The starting design is a nanobody (VHH) of 117 residues, directed at a DUF3297 domain-containing protein from unclassified Betaproteobacteria. It has no well-defined seat on the target, so none of its residues can be assigned a partner at the outset. Every structure and every effect on binding described here is computed by a structure prediction model rather than measured.

Target sequence: MTTERPPLPDRLSIDPKSPHYIEAIFEHDIGIHFNGKVRSDVSEYCVSEAWVMVPAGRALDRRGNPLLIKLKGKVEAFYIDR

Starting nanobody: EVQLVESGGGLVQTGGSLRLSCTASGSMFRLKNMGWYRQVPGTQYELVAGITSGGRTKYEDSVKGRFTISRDNAKNTLYLQMNSLKPEDTGMYYCAGKYYMSGSISWGQGTQVTVSS

Here is the predicted structure of the unmutated complex.
């Protein structure tokens, strides 16, 4: 039986309140390359617009959430096979 | 990178209770799944309890009804309430979290739980 993972979208966010949050995708392990390098801190990406959202260092808002910045560059999203 | 620090372990008699805490540096919303793992010396790690960011829980059969995992994202803290402790619960307990968009897992340093007969 084939077990298929949904295609990774052009844009994906880890924020459950975002319209770009897709729970079914997060049942799988996902990796991100940004400008050819592994990034583990991506909160949102968009391939076609060529950006990722990442924490701005260790800065936090008053609710304890990271302040995010947008970095422009080549984005590759992929599923991590075991 | 989220750092995890456990606390609350110690020596307790059979039938006693302990509450473990795991405090995260930074926001826990970046962690898809969190859990408590334990290792008895000479054995492999086993998942004791897991919880998703949405609050769904899973427990190892031997701890069901005795242990309760909870997650307070606002306080960046994961808890494990351990009741009715038994000598076989003795081990090093680790807090762990898996990121949404990374294959990486953050692990704490562990806290020792020892249950005397």
């Amino acid at each position: 039986m084939t077990t298929e993972r949904p295609p990774l979208p052009d844009r994906l966010s880890i924020d459950p309140k975002s319209p770009h949050y897709i729970e079914a995708i997060f049942e799988h392990d996902i990796g991100i390359h940004f400008n050819g390098k592994v990034r583990s801190d991506v909160s949102e990406y968009c391939v076609s617009e060529a950006w990722v959202m990442v924490p701005a260092g260790r800065a936090l808002d008053r609710r304890g959430n990271p302040l995010l910045i947008k970095l422009k560059g080549k984005v590759e999203a992929f599923y991590i096979d075991r | 990178e989220v750092q995890l620090v456990e606390s609350g372990g110690g020596l307790v008699q059979t039938g006693g209770s302990l509450r473990l805490s795991c405090t995260a540096s930074g926001s826990m919303f970046r962690l898809k799944n969190m859990g408590w793992y334990r290792q008895v010396p000479g054995t492999q790690y086993e998942l004791v309890a897991g919880i998703t960011s949405g609050g769904r829980t899973k427990y190892e059969d031997s701890v069901k009804g005795r242990f309760t995992i909870s997650r307070d994202n606002a306080k960046n803290t994961l808890y494990l309430q351990m009741n009715s402790l038994k000598p076989e619960d003795t081990g090093m307990y680790y807090c762990a979290g898996k990121y949404y968009m990374s294959g990486s897992i953050s692990w704490g340093q562990g806290t020792q739980v020892t249950v005397s007969s």

Residues are numbered sequentially along each chain, without an antibody numbering scheme. All substitutions are in the binder, and each design is built on the best design so far and compared with it.

## Design 1: M101R

M101R replaces a flexible, nonpolar methionine in CDR3 with a positively charged arginine. The methionine has no known partner, since the starting placement is uncertain. The binder with M101R is predicted to be a weaker hit than the starting design. Its placement is also uncertain, so there are no contacts to explain the loss, and methionine stays.

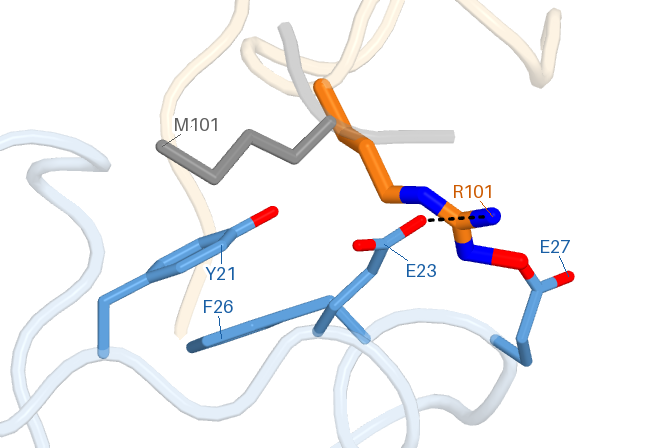
M101R near target Y21, E23, F26 and E27, with the old binder laid onto the new pose, the old side chain gray, the new one orange and target residues blue. These views use one predicted model apiece and draw its polar contacts as dashes; the text follows the consensus of the predictions, so the two can differ.

## Design 2: Y100D

Next door in CDR3, Y100D exchanges an aromatic tyrosine, also without an assigned partner, for a short, acidic aspartate. The bottom line on Y100D is poorer predicted binding. The model again fails to settle on an arrangement. Aspartate offers much less nonpolar surface and is costly to take out of water, but either explanation is a guess without a dependable structure.

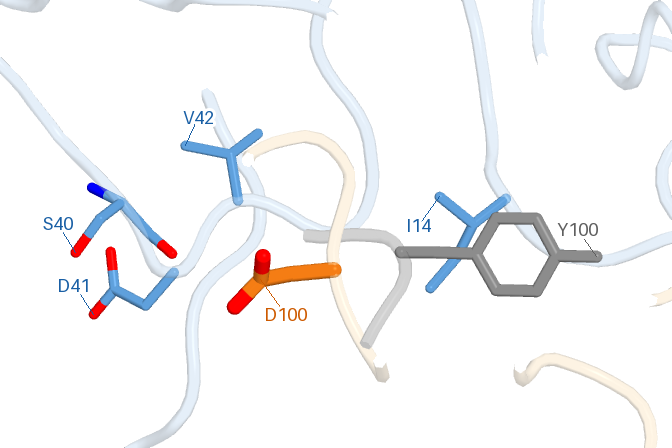
Y100D near target I14, S40, D41 and V42, with the old binder laid onto the new pose.

## Design 3: Y100T

Y100T replaces the same tyrosine with threonine, which keeps a hydroxyl group but is small, branched and uncharged. In the model, this renders the binder less sticky toward the target. No reliable contacts emerge. Since neutral and acidic replacements both lose ground, charge alone is an unlikely cause, and their shared lack of a ring may matter more.

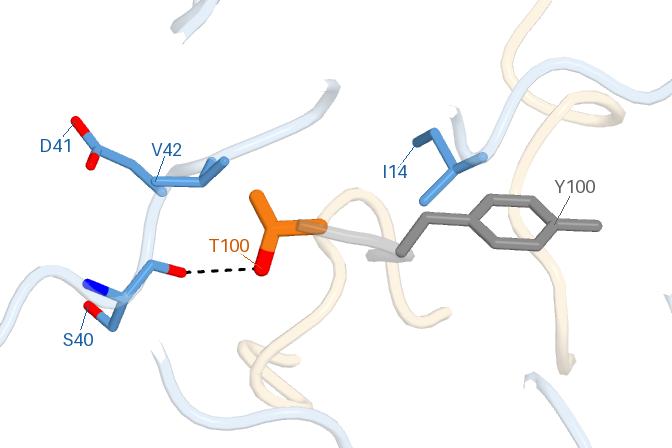
Y100T near target I14, S40, D41 and V42, with the old binder laid onto the new pose.

## Design 4: M101N

M101N puts a shorter, polar asparagine in place of the CDR3 methionine, whose surroundings are still undefined. Should the binder carry M101N, its affinity is expected to fall. The complex remains unresolved. Arginine and asparagine differ in size and charge but are both polar, which tentatively suggests that this position prefers a nonpolar side chain.

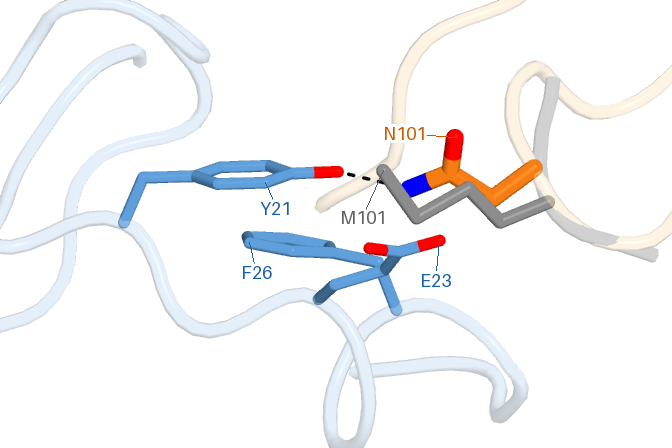
M101N near target Y21, E23 and F26, with the old binder laid onto the new pose.

## Design 5: S27Y

In CDR1, S27Y swaps a small serine with no established contacts for a bulky tyrosine. For S27Y, the computed binding verdict is unfavorable. The extra aromatic surface does not give the binder a definite seat, and the cause of the decline cannot be read from the structure. The starting design remains the best design so far.

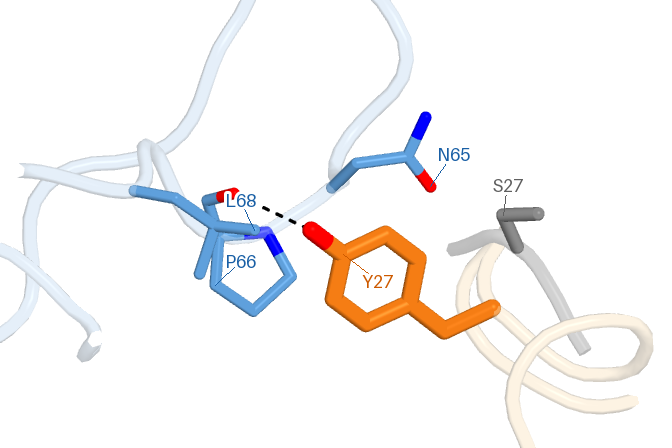
S27Y near target N65, P66 and L68, with the old binder laid onto the new pose.

## Design 6: Y100W and G103N

This design changes two CDR3 residues, neither with a known partner. Y100W enlarges the aromatic side chain, and G103N gives a flexible glycine position an amide side chain. The binder with both is predicted to be a stronger hit than the starting design.

It also adopts a well-defined pose. Binder W100 lies against target I14, Y21 and F26, while binder N103 rests on target I80. The broad tryptophan ring plausibly suits this nonpolar, aromatic patch, in keeping with the poorer results for aspartate and threonine. Asparagine may add contact and restrict the loop's motion. Because the substitutions arrive together, neither can claim the gain, and both are carried forward.

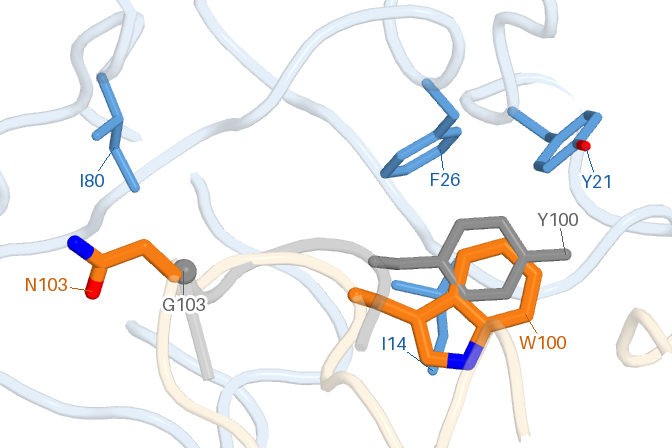
Y100W and G103N with target I14, Y21, F26 and I80.

## Design 7: G54A

G54A adds a methyl group in CDR2, where the glycine makes no consistent contact with the target. The bottom line on G54A is that predicted binding is essentially unaffected. Alanine finds no lasting partner either, so the position probably lies outside the interface and can accept a small addition. Glycine is retained.

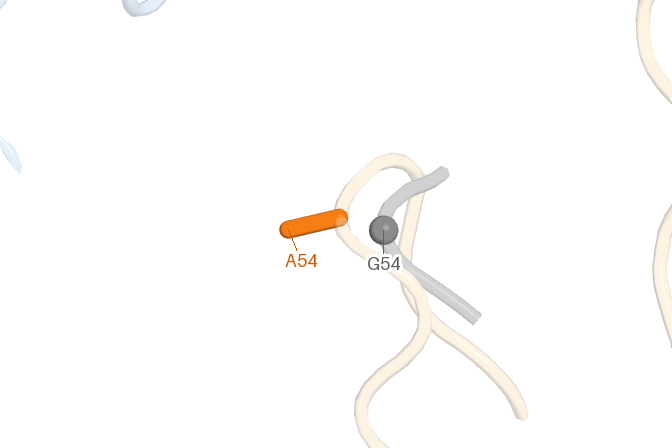
G54A, with no target residue close enough to be drawn.

## Design 8: K32R

Binder K32, in CDR1, forms a hydrogen bond to the backbone of target F26. K32R keeps the positive charge but replaces the compact amino tip with a broad, flat guanidinium group. In the model, this renders the binder far less sticky toward the target.

The defined pose is lost as well. A hydrogen bond to backbone depends on distance and angle, and arginine may be unable to reproduce the geometry of lysine. Even a substitution that looks conservative can be disruptive.

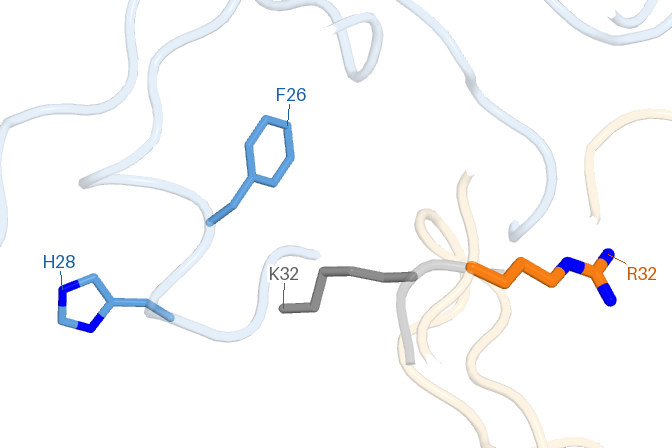
K32R near target F26 and H28, with the variant laid onto the earlier design's pose.

## Design 9: F29S

Binder F29, also in CDR1, leans against target I14. F29S trades its large hydrophobic ring for a small hydroxyl-bearing side chain. Should the binder carry F29S, its affinity is expected to rise.

The new serine only grazes target I14 and P66, so added contact does not explain the gain. Perhaps the rigid ring hinders the way the neighboring residues settle. F29S joins Y100W and G103N in the best design so far.

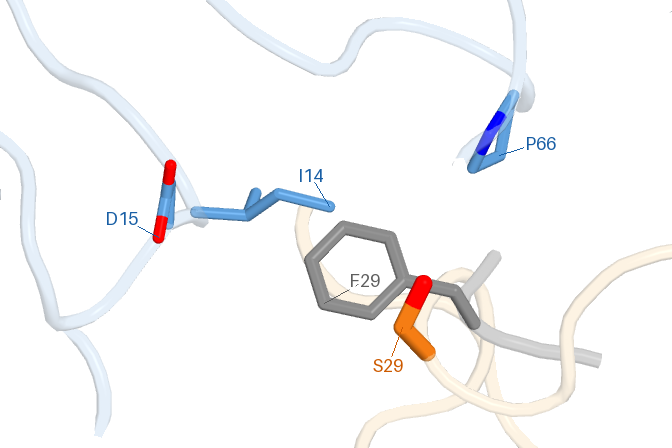
F29S with target I14, D15 and P66.

## Design 10: S29L

S29L replaces that serine, in light contact with target I14 and P66, with a larger, nonpolar leucine. For S29L, the computed binding verdict is neutral.

Leucine just brushes target I14 and N65, and elsewhere binder Q3 comes to rest against target R58, with no net benefit. As leucine and serine do about equally well, the earlier gain probably owes more to removing phenylalanine than to any need for a small or polar residue. Serine stays.

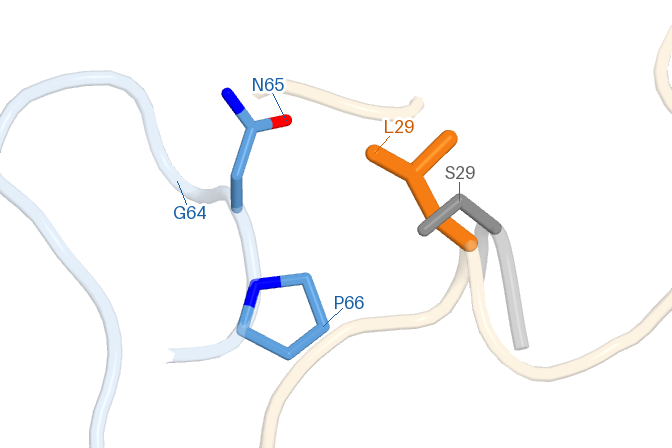
S29L with target G64, N65 and P66.

## Design 11: S27D

In the best design so far, binder S27 sits against target P66. S27D introduces a somewhat larger, negatively charged side chain at this CDR1 position. The binder with S27D is predicted to be a weaker hit.

Aspartate still touches P66, so no lost partner accounts for the result. Proline offers nothing to compensate a charge, but neutral tyrosine also fared worse here, so a preference for a small residue may be the common thread.

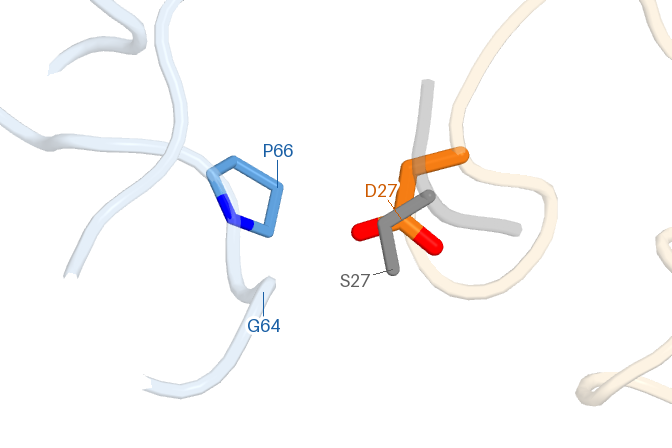
S27D with target G64 and P66.

## Design 12: S102D

Binder S102, in CDR3, contacts target S40 and makes a main-chain hydrogen bond with the backbone of target I30, a strand residue. S102D places a carboxylate at this spot. The bottom line on S102D is much poorer predicted binding.

The model can no longer place the binder reliably. Aspartate has the same backbone groups as serine, but backbone pairing requires the chains to come close. A larger side chain that holds tightly to water may prevent that approach.

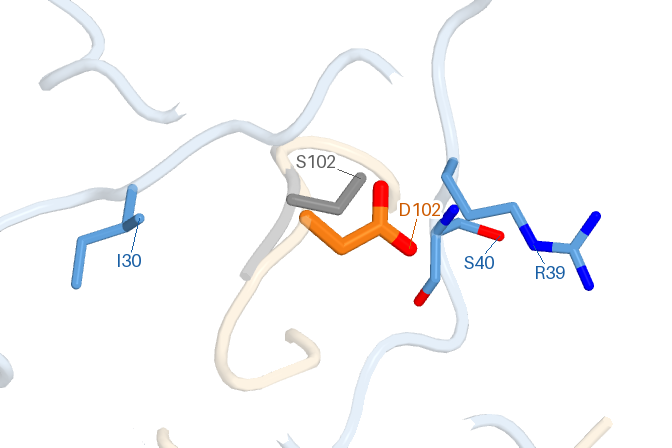
S102D with target I30, R39 and S40.

## Design 13: Y99S

Binder Y99, in CDR3, makes only glancing contact with target S40. Y99S removes its ring while keeping a hydroxyl group. In the model, this leaves the binder far less sticky toward the target.

The pose becomes uncertain, a larger effect than so light a contact can explain. The tyrosine may support the shape of CDR3 and thereby position its neighbors. A residue that hardly meets the target is not necessarily free to change.

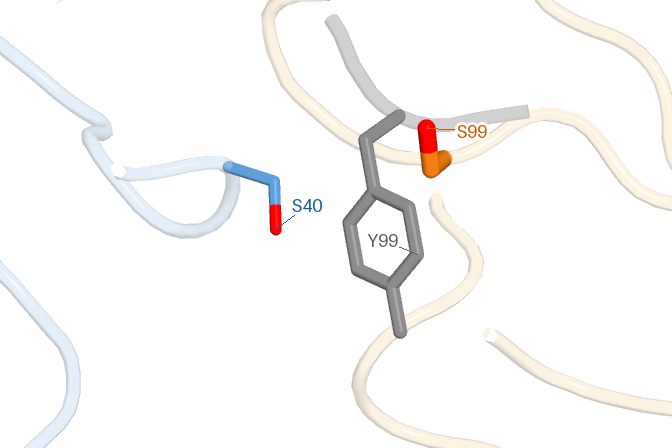
Y99S with target S40.

## Design 14: R30G and K98R

Binder R30, in CDR1, lies against target P55 and P66, and binder K98, in CDR3, forms a salt bridge with target D29. R30G removes the first side chain entirely, while K98R reshapes the second and keeps its charge. Should the binder carry both, its affinity is expected to fall sharply.

No dependable pose remains. Glycine may give up useful contact and loosen CDR1, or arginine may fit the salt bridge poorly. This design cannot separate those possibilities, and neither substitution is kept.

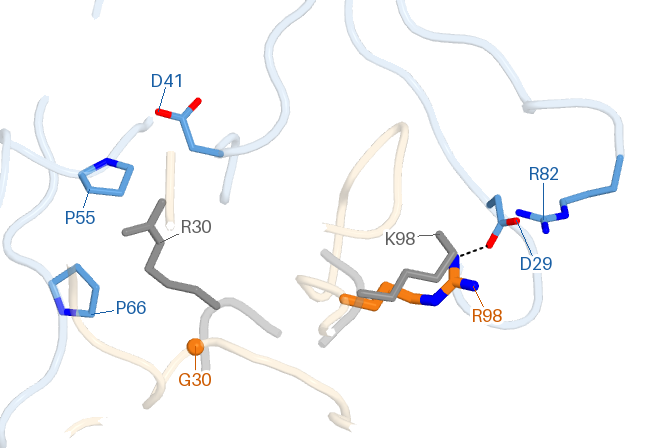
R30G and K98R with target D29, D41, P55, P66 and R82.

## Design 15: R30I

R30I alone replaces the arginine lying against target P55 and P66 with a shorter, branched, nonpolar isoleucine. For R30I, the computed binding verdict is strongly favorable.

Binder I30 fits against target D41 and P55, and its neighbors shift too. Binder S27 leaves target P66 for P55 and gains a backbone-to-backbone hydrogen bond with target G57, while binder Y99 makes fuller contact with target S40. A compact hydrophobic side chain probably complements the proline surface and lets CDR1 settle closer, so the benefit seems to extend beyond the substituted residue. R30I is carried forward.

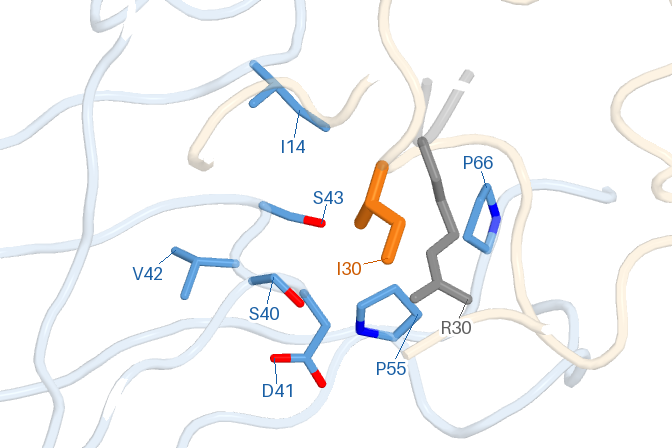
R30I with target I14, S40, D41, V42, S43, P55 and P66.

## Design 16: S27N

Binder S27 now touches target P55 and pairs with the backbone of target G57. S27N replaces it with a larger but uncharged asparagine. The binder with S27N is predicted to be a weaker hit than the best design so far.

Asparagine contacts target P55 and P66, but the hydrogen bond to G57 disappears. Its extra bulk may nudge the loop out of line. Tyrosine, aspartate and asparagine all do worse than serine, albeit in different backgrounds, which is consistent with a preference for a small side chain.

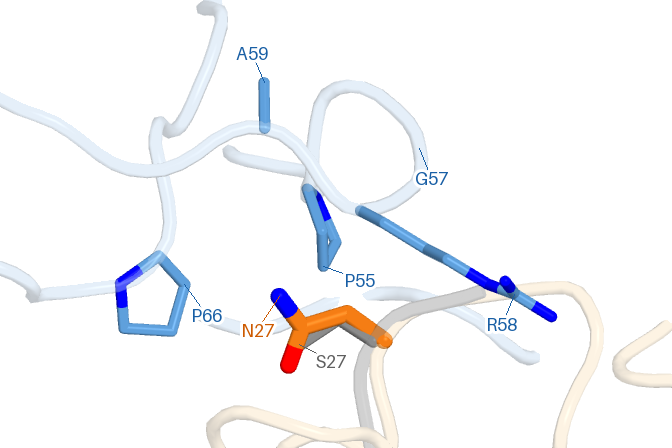
S27N with target P55, G57, R58, A59 and P66.

## The resulting binder

The best design overall is design 15, which carries F29S, R30I, Y100W and G103N. It is predicted to bind far better than the starting nanobody, and its modelled interface is well defined.

Final sequence: EVQLVESGGGLVQTGGSLRLSCTASGSMSILKNMGWYRQVPGTQYELVAGITSGGRTKYEDSVKGRFTISRDNAKNTLYLQMNSLKPEDTGMYYCAGKYWMSNSISWGQGTQVTVSS

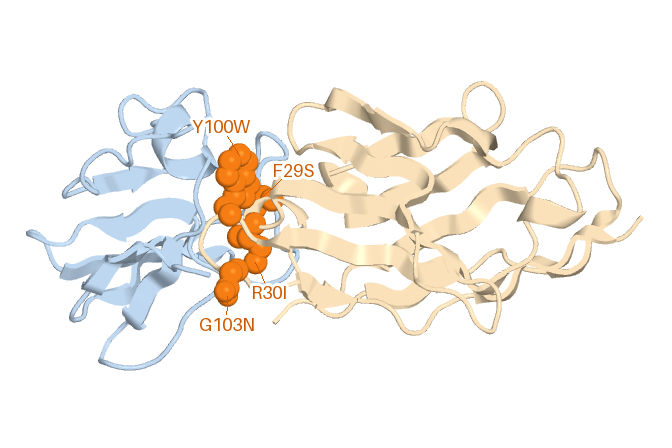
The whole final complex, with the target pale blue, the binder pale orange and side chains that differ from the start shown as orange spheres.

## What this target wants from a binder

The predictions favor a hydrophobic center supplied by CDR3. Binder M101 nestles among target L12, I14, F26, I30, I32, V42 and Y45, while binder W100 covers target I14, Y21 and F26. These surroundings suggest a flexible nonpolar side chain at position 101 and a large aromatic one at 100. Binder N103, tested only together with W100, meets target D29 and I80, and binder Y99 contacts target S40 and appears to need its ring.

Around this center, the predictions favor precisely fitting polar contacts: binder K32 to the backbone of target F26, binder K98 to the carboxylate of target D29, and small serines at binder positions 27 and 102, whose backbones pair with target G57 and I30 respectively. In CDR1, compact, nonpolar isoleucine is preferred at binder position 30, against target D41 and P55. Binder position 29 accepts serine or leucine, and position 54 glycine or alanine.

The predictions argue against polar replacements for binder M101, small residues at 99 or 100, larger ones at 27, phenylalanine at 29, aspartate at 102, arginine at 30 or 32, and the combination of R30G with K98R.